Mutations in a minibinder against a Hyphomicrobiales endonuclease

The starting design was a 63-residue minibinder whose two helices lay along a mostly helical surface of an endonuclease from Hyphomicrobiales. All structures and effects reported here came from computed predictions of the interface, not from measurement.

Target sequence: MAEDYSPNLFSDAPVRRRRSAAIVDPLGYKIVSVRLRLAEFESFSEQLLTLGLTSNLALRIAVRRIAGFLEIDAYTRQDLQEITSSIGQIADALNDMSRIASRDGRVDIERFESHRQQFGQEFAALDALLRTILNVSRRRQDGRRLLQESER

Starting binder sequence: MKVDENFSDEEIDEVIKELKEEFEKLDPDEKVEVLDIIAPYIKTLIKLRKILKRAVEILEELQ

Computed backbone of the complex, before any changes:
């Protein structure tokens, strides 16, 4: 394969699939219809309530786990969101201070340095989490390769 | 002006470069899956790098 990724990997364009645009979208979805016995559905629904999941999301997670795809749990996703929100708030504060400095020629240097340090700390936390996600994916890739090498 | 602590502009660029290199090592099907998960956070990193760079430039102009 000559190319390993989409040309828009680091752009503002949406990276998630398109559901409504075209039937032949290679990143699109397939719909699967299944029959469940009433007792199966009721037991599944009770588990969904305790887990806080919708049935669509839970089924997608189960299919992905069976297929061996990467999953991140809800706690990791929440941590990523909280770190990103904190970084966004710090960036907004720095942007506001920059706007005032450009207009008035004055900046609270101690406050600026405090926000810069907070930004660096949250950036390091985000970097560590993203590397963890990439490491889990590589370990699964390595495991698949080892299994293939052990075939007879 | 010395850039204190965890990340200078050059260190942030190096982190982004390293993350991109690790991403490019993934198989194509895993790239699509991982991209779906991490892309919003990568975009956040790039945006915040621009904001930090602009703020440092303004601070240096006021010195």

The binder's first helix covered target Phe123 and Leu130 and formed salt bridges with Arg131 and Arg138. Its longer second helix ran from target Arg144 along a hydrophobic strip to Val107 and Phe112. Each round mutated the parent sequence, meaning the best binder up to that point.

1. Glu24→Leu, Leu26→Glu and Val34→Ile were tried together. Glu24 had no lasting target contact, Leu26 in the connecting loop lay against target Ser137 and Arg138, and Val34 grazed Leu70, Leu134 and Ser137. The set was predicted to impair binding and was dropped. The variant could not be placed reliably, so loss of the leucine's packing was only one possible cause.

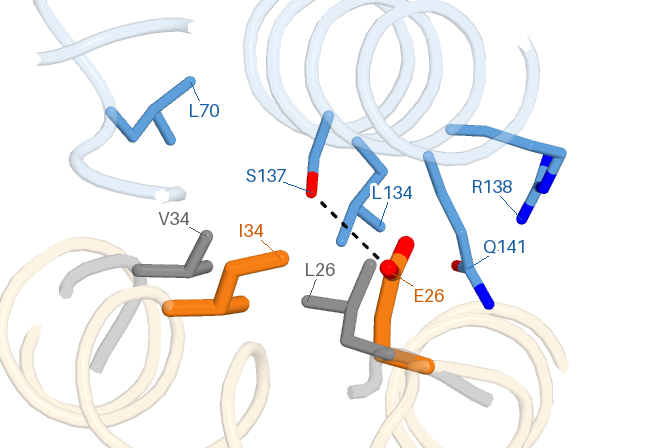
Leu26→Glu and Val34→Ile near target Leu70, Leu134, Ser137 and Arg138, with old side chains gray, new ones orange and target residues blue. The close-ups each come from a single predicted structure, whose polar contacts are dashed; the text goes by what most predictions agree on, which may be fewer bonds.

2. Phe7→Leu, Lys25→Pro and Val32→Asn came next. Phe7, ahead of the first helix, rested on target Gly120, Phe123 and Ala124; Lys25 brushed Gln141, and Val32 had no regular partner. The calculation disfavored the combination and gave no dependable binding geometry. Removing an aromatic ring or putting proline in a helix could each have contributed.

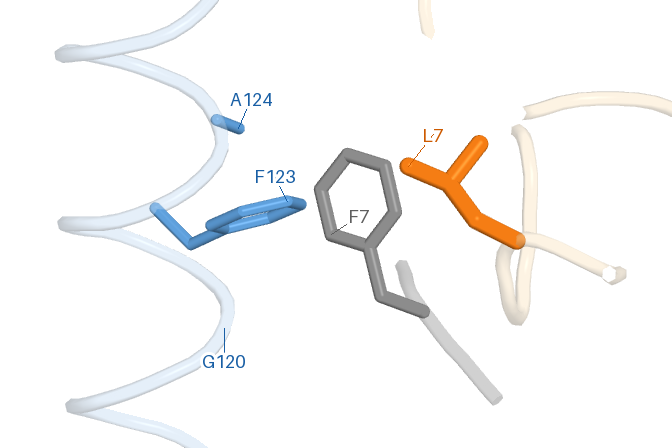
Phe7→Leu, overlaid on the parent's pose, beside target Gly120, Phe123 and Ala124.

3. Lys43→Leu, at a site without steady target contact, accompanied Leu19→Lys, which replaced a first-helix residue lying on target Leu130. The pair was expected to reduce affinity and was not kept. New contacts were uncertain, but a charge against a hydrophobic patch was a plausible liability.

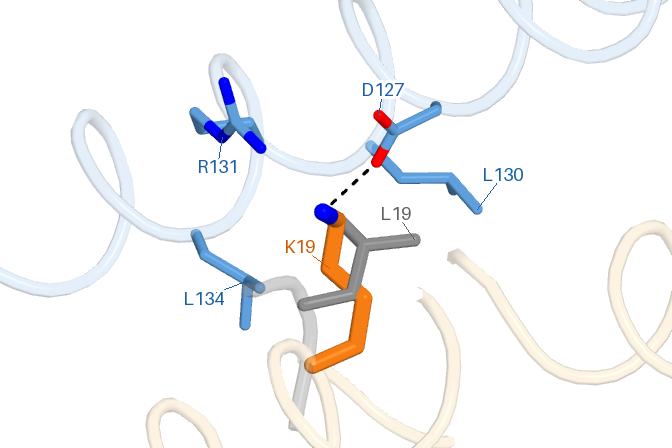
Leu19→Lys among target Asp127, Leu130, Arg131 and Leu134.

4. Glu33→Asp and Lys43→Phe altered the second helix. Glu33 had a salt bridge to target Arg64, a hydrogen bond to the Leu70 backbone and packing with Phe69, whereas Lys43 was unengaged. Predicted binding was essentially unchanged, and the parent sequence stayed. The shorter Asp33 only skimmed Phe69 and Phe43 found no partner, suggesting that the glutamate's contacts contributed little.

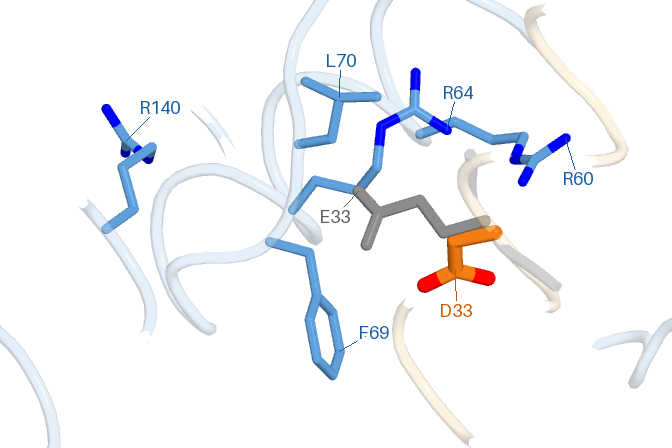
Glu33→Asp near target Arg64, Phe69 and Leu70.

5. Ile51→Lys alone replaced a second-helix residue that sat against target Ala91 and Asn95. It was predicted to diminish binding and was set aside. No trustworthy pose emerged; in this sequence, the helix may have depended on the isoleucine's nonpolar packing.

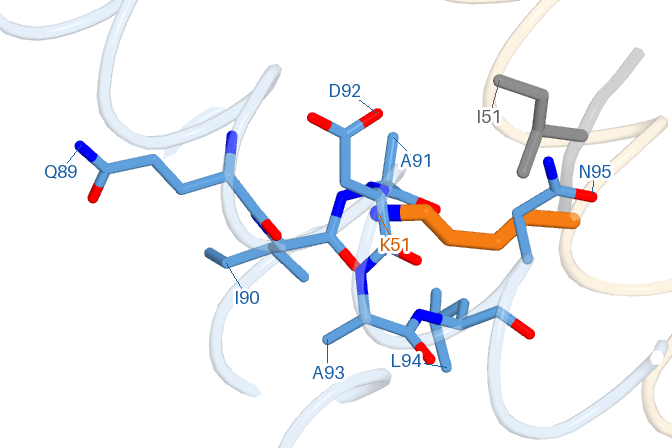
Ile51→Lys, overlaid on the parent's pose, near target Ala91, Leu94 and Asn95.

6. Leu26→Arg was paired with Thr44→Phe. Leu26 touched target Ser137 and Arg138, while Thr44, midway along the second helix, met Thr84. The pair was disfavored by the calculation, and its placement was unresolved. Charge repulsion near Arg138 and crowding near Thr84 were both possible.

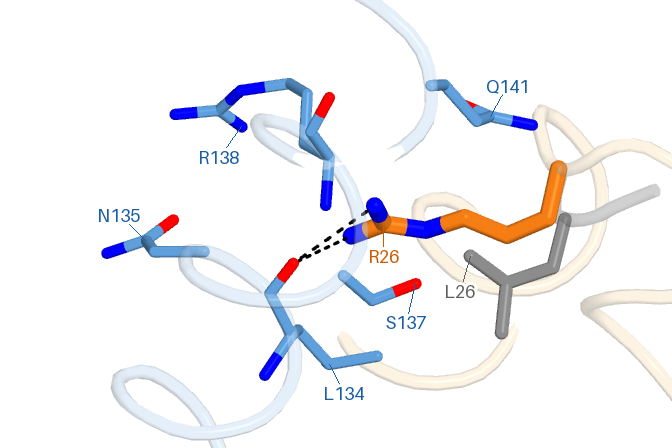
Leu26→Arg beside target Ser137, Arg138 and Gln141.

7. Thr44→Val changed only the residue facing target Thr84. This mutation was expected to reduce affinity, so threonine stayed. Valine is similar in size but has a methyl in place of the hydroxyl, which suggested that polarity mattered here, although no reliable structure showed why.

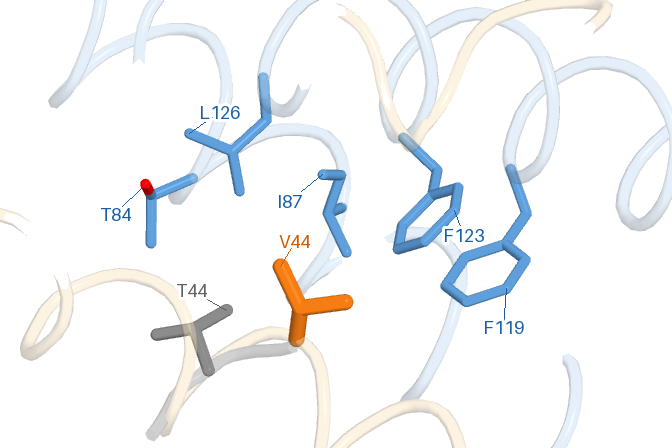
Thr44→Val, overlaid on the parent's pose, with target Thr84, Ile87 and Leu126.

8. Lys25→Ser and Leu35→Ala shortened two side chains. Lys25 lightly touched target Gln141, and Leu35 had no consistent contact. The pair was predicted to improve binding and entered the parent sequence. Ser25 grazed target Arg138, and Ala35 grazed Pro7 and Leu9. Binder Phe23 gained target Phe10, and Glu30 gained Ser137 and a salt bridge to Arg140, while Tyr41 lost Thr84. Reduced bulk may have let the target's N-terminal loop settle closer.

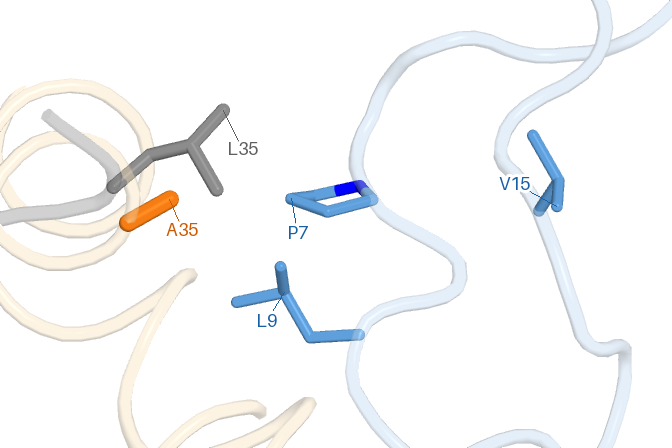
Leu35→Ala near target Pro7, Leu9 and Val15.

9. Ile16→Ala and Arg54→Ile changed one residue in each helix, where contact with target Phe10 and Asn95, respectively, had been faint. The calculation strongly disfavored the variant, and it could not be positioned with confidence. Such light contacts did not explain so large an effect; Ile16 may have supported the binder's own fold.

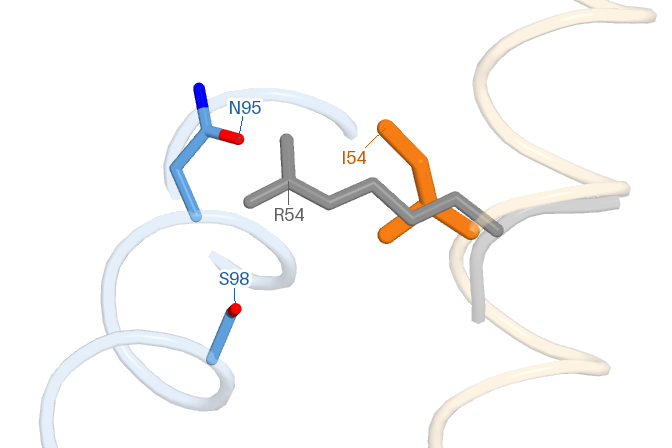
Arg54→Ile beside target Asn95 and Ser98.

10. This round combined Phe23→Leu, Ala55→Thr and Ile58→Val. Phe23 nestled against target Leu9, Phe10 and Leu134, Ala55 just reached Leu94 and Phe112, and Ile58 lay on Ser98. Expected affinity stayed about level, and none was retained. Leu23 kept only a light touch on Leu134, Thr55 hydrogen-bonded to Ser98 and met Phe112, and Val58 still covered Ser98. With binder Ile38 and Tyr41 also adding contacts, gains may have offset losses.

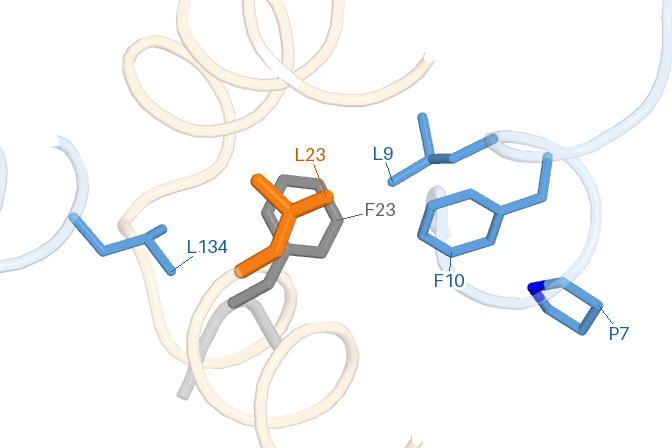
Phe23→Leu among target Pro7, Leu9, Phe10 and Leu134.

11. Glu5→Phe, at a loop position with no stable partner, was tried with Phe23→Leu, which again removed the ring from target Leu9, Phe10 and Leu134. Together they were predicted to impair binding. Phe5 reached target Arg116, but Leu23 only brushed Leu134, and binder Lys20 and Ile42 also lost Phe10. A looser hold on the target's N-terminal loop probably outweighed the additions.

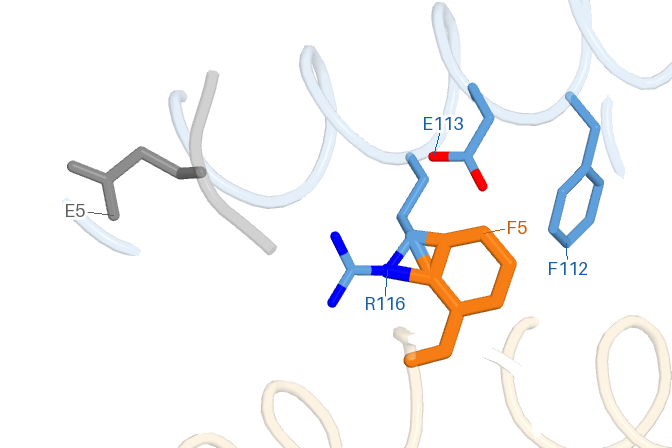
Glu5→Phe near target Phe112, Glu113 and Arg116, with the parent overlaid on the new pose.

12. Ile42→Val, Ile51→Lys and Ala55→Met all fell in the second helix. Ile42 contacted target Leu9 and Phe10, Ile51 contacted Ala91 and Leu94, and Ala55 scarcely reached Leu94 and Phe112. The trio was expected to enhance affinity and was carried forward. Val42 kept its partners, Lys51 hydrogen-bonded to target Asn95, and Met55 extended across Met97, Ser98, Val107 and Phe112. Because Ile51→Lys alone had been disfavored, methionine filling this pocket was an attractive explanation, though it was not tested separately.

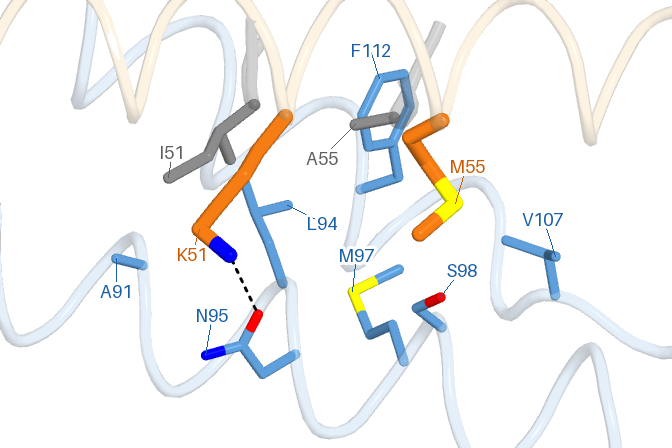
Ala55→Met and Ile51→Lys with target Asn95, Met97, Ser98, Val107 and Phe112.

13. Asn6→Met and Val56→Ile lay near opposite ends of the chain. Asn6 skimmed target Gln117, and Val56 leaned on Phe112. The calculation showed no clear preference, so the parent sequence stood. Met6 lay against target Gln121 and Ala124, and Ile56 stayed on Phe112. The added contacts apparently offered little net benefit.

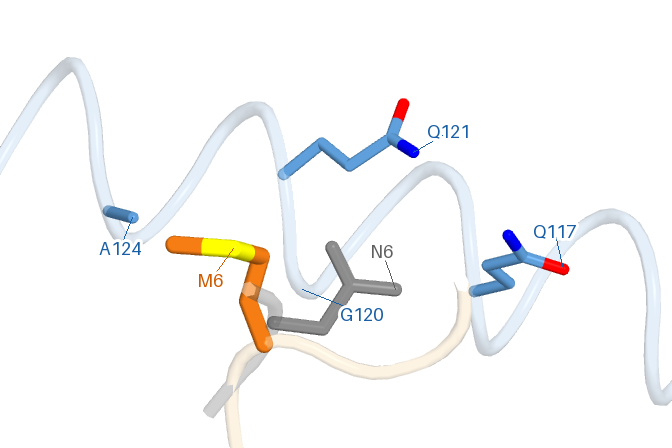
Asn6→Met beside target Gln117, Gln121 and Ala124.

14. Glu30→Thr replaced a residue near the start of the second helix that formed salt bridges with target Arg140 and Arg144. It was predicted to boost binding and was adopted. Thr30 fitted against target Ser137 and hydrogen-bonded to Gln141 and Arg144, while binder Leu26 gained Arg138 and Lys51 gained Ala91. Exposed salt bridges compete with water, and a compact polar residue probably fitted this spot more closely.

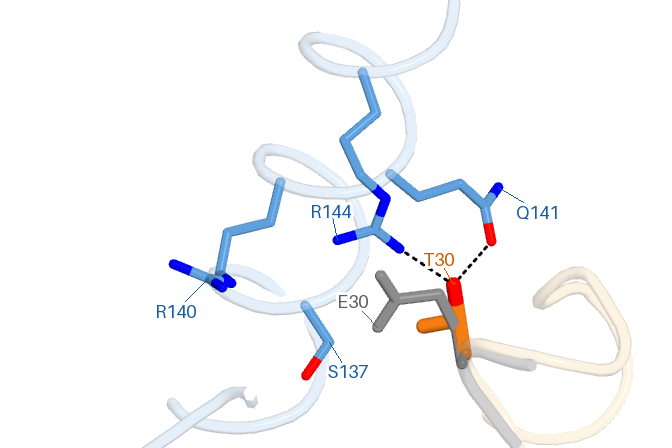
Glu30→Thr among target Ser137, Arg140, Gln141 and Arg144.

15. Ile16→Val, Asp27→Glu and Ala35→Val were introduced together. Ile16 now rested on target Phe123, Asp27 held Gln141 through packing and a backbone hydrogen bond, and Ala35 grazed Leu9. The set was expected to reduce affinity sharply and was discarded. Glu27 added a salt bridge to target Arg145, but Val16 and Val35 made no lasting contact, and the binder shifted. Less bulk at position 16 or more at 35 may have unseated it.

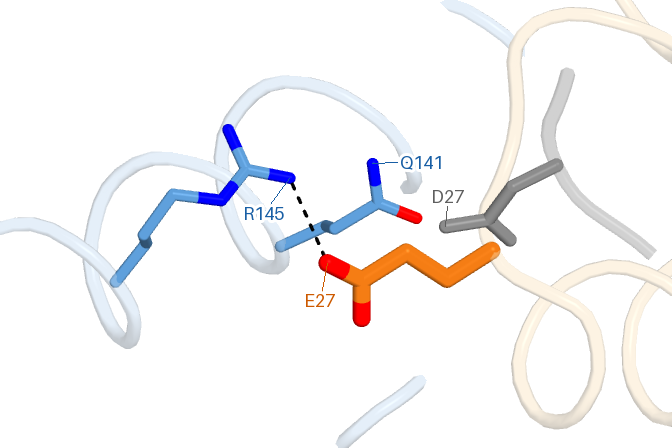
Asp27→Glu with target Gln141 and Arg145.

16. Leu19→Phe and Leu26→Met replaced two leucines, the first against target Phe10, Leu130 and Arg131 and the second against Arg138. They were predicted to diminish binding greatly, so both leucines remained. Phe19 met target Leu130 and Leu134, and Met26 also moved to Leu134. Binder Phe23 lost Phe10 and Leu134, and Asp27 lost its hydrogen bond to Gln141. Crowding around Leu134 may have displaced Phe23.

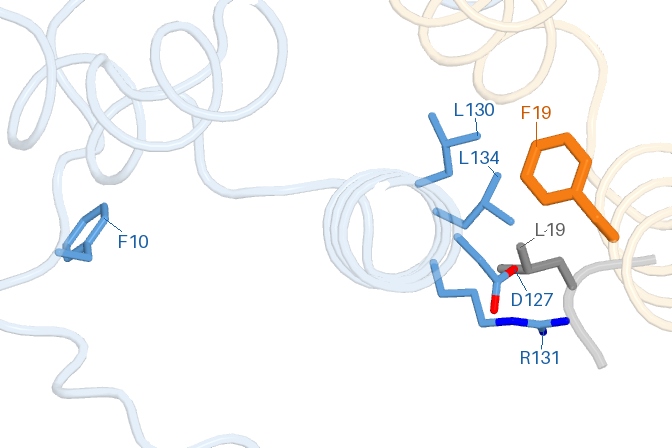
Leu19→Phe among target Phe10, Leu130, Arg131 and Leu134.

17. Ile16→Leu was combined with Leu59→Val. Ile16 touched target Phe123, and Leu59, late in the second helix, touched Val107 and Phe112. The calculation favored the pair, and both were kept. Leu16 stayed on Phe123 and Val59 added target Ile109. Binder Asp27 gained a salt bridge to Arg145, and Arg49 reached Phe119. The helices may have seated better overall, but neither mutation could be credited alone.

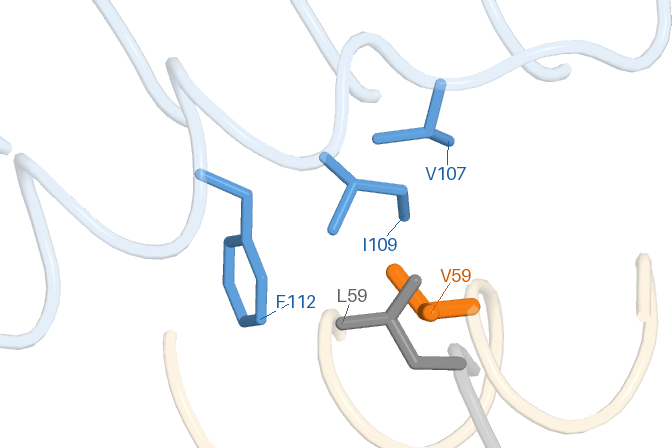
Leu59→Val beside target Val107, Ile109 and Phe112.

The best design came from round 17 and carried Ile16→Leu, Lys25→Ser, Glu30→Thr, Leu35→Ala, Ile42→Val, Ile51→Lys, Ala55→Met and Leu59→Val. The calculation strongly favored it over the starting design, and its interface was predicted with confidence.

Final binder sequence: MKVDENFSDEEIDEVLKELKEEFESLDPDTKVEVADIIAPYVKTLIKLRKKLKRMVEIVEELQ

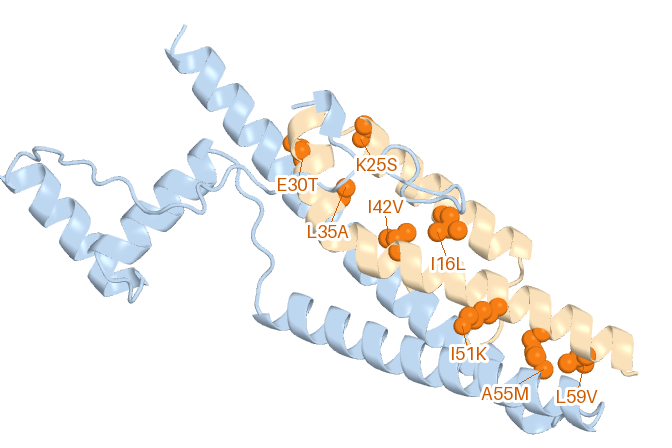
The final complex, with the target pale blue, the binder pale orange and the mutated side chains as orange spheres.

The predictions favored a long hydrophobic face with polar contacts at its edges. Binder Phe7, Leu16, Leu19, Leu45 and Leu48 covered the target patch around Phe119, Phe123 and Leu130. Aromatic Phe23 and aliphatic Val42 held target Leu9 and Phe10, with a small residue nearby at binder position 35. Long, flexible Met55 and compact Val59 suited the surface around target Val107 and Phe112. Near target Gln141 and Arg144, a short hydrogen-bonding residue at position 30 was preferred to glutamate, the only gain traced to a single mutation.

The predictions argued against making binder Thr44 hydrophobic, and against Lys51 without supporting changes. Less certainly, because the mutations came in groups, they argued against shrinking position 16, replacing Leu19 or Leu26 with charged or differently shaped residues, and giving up contact with target Phe10. An extra salt bridge or hydrophobic contact did not improve predicted binding when the surrounding packing was lost.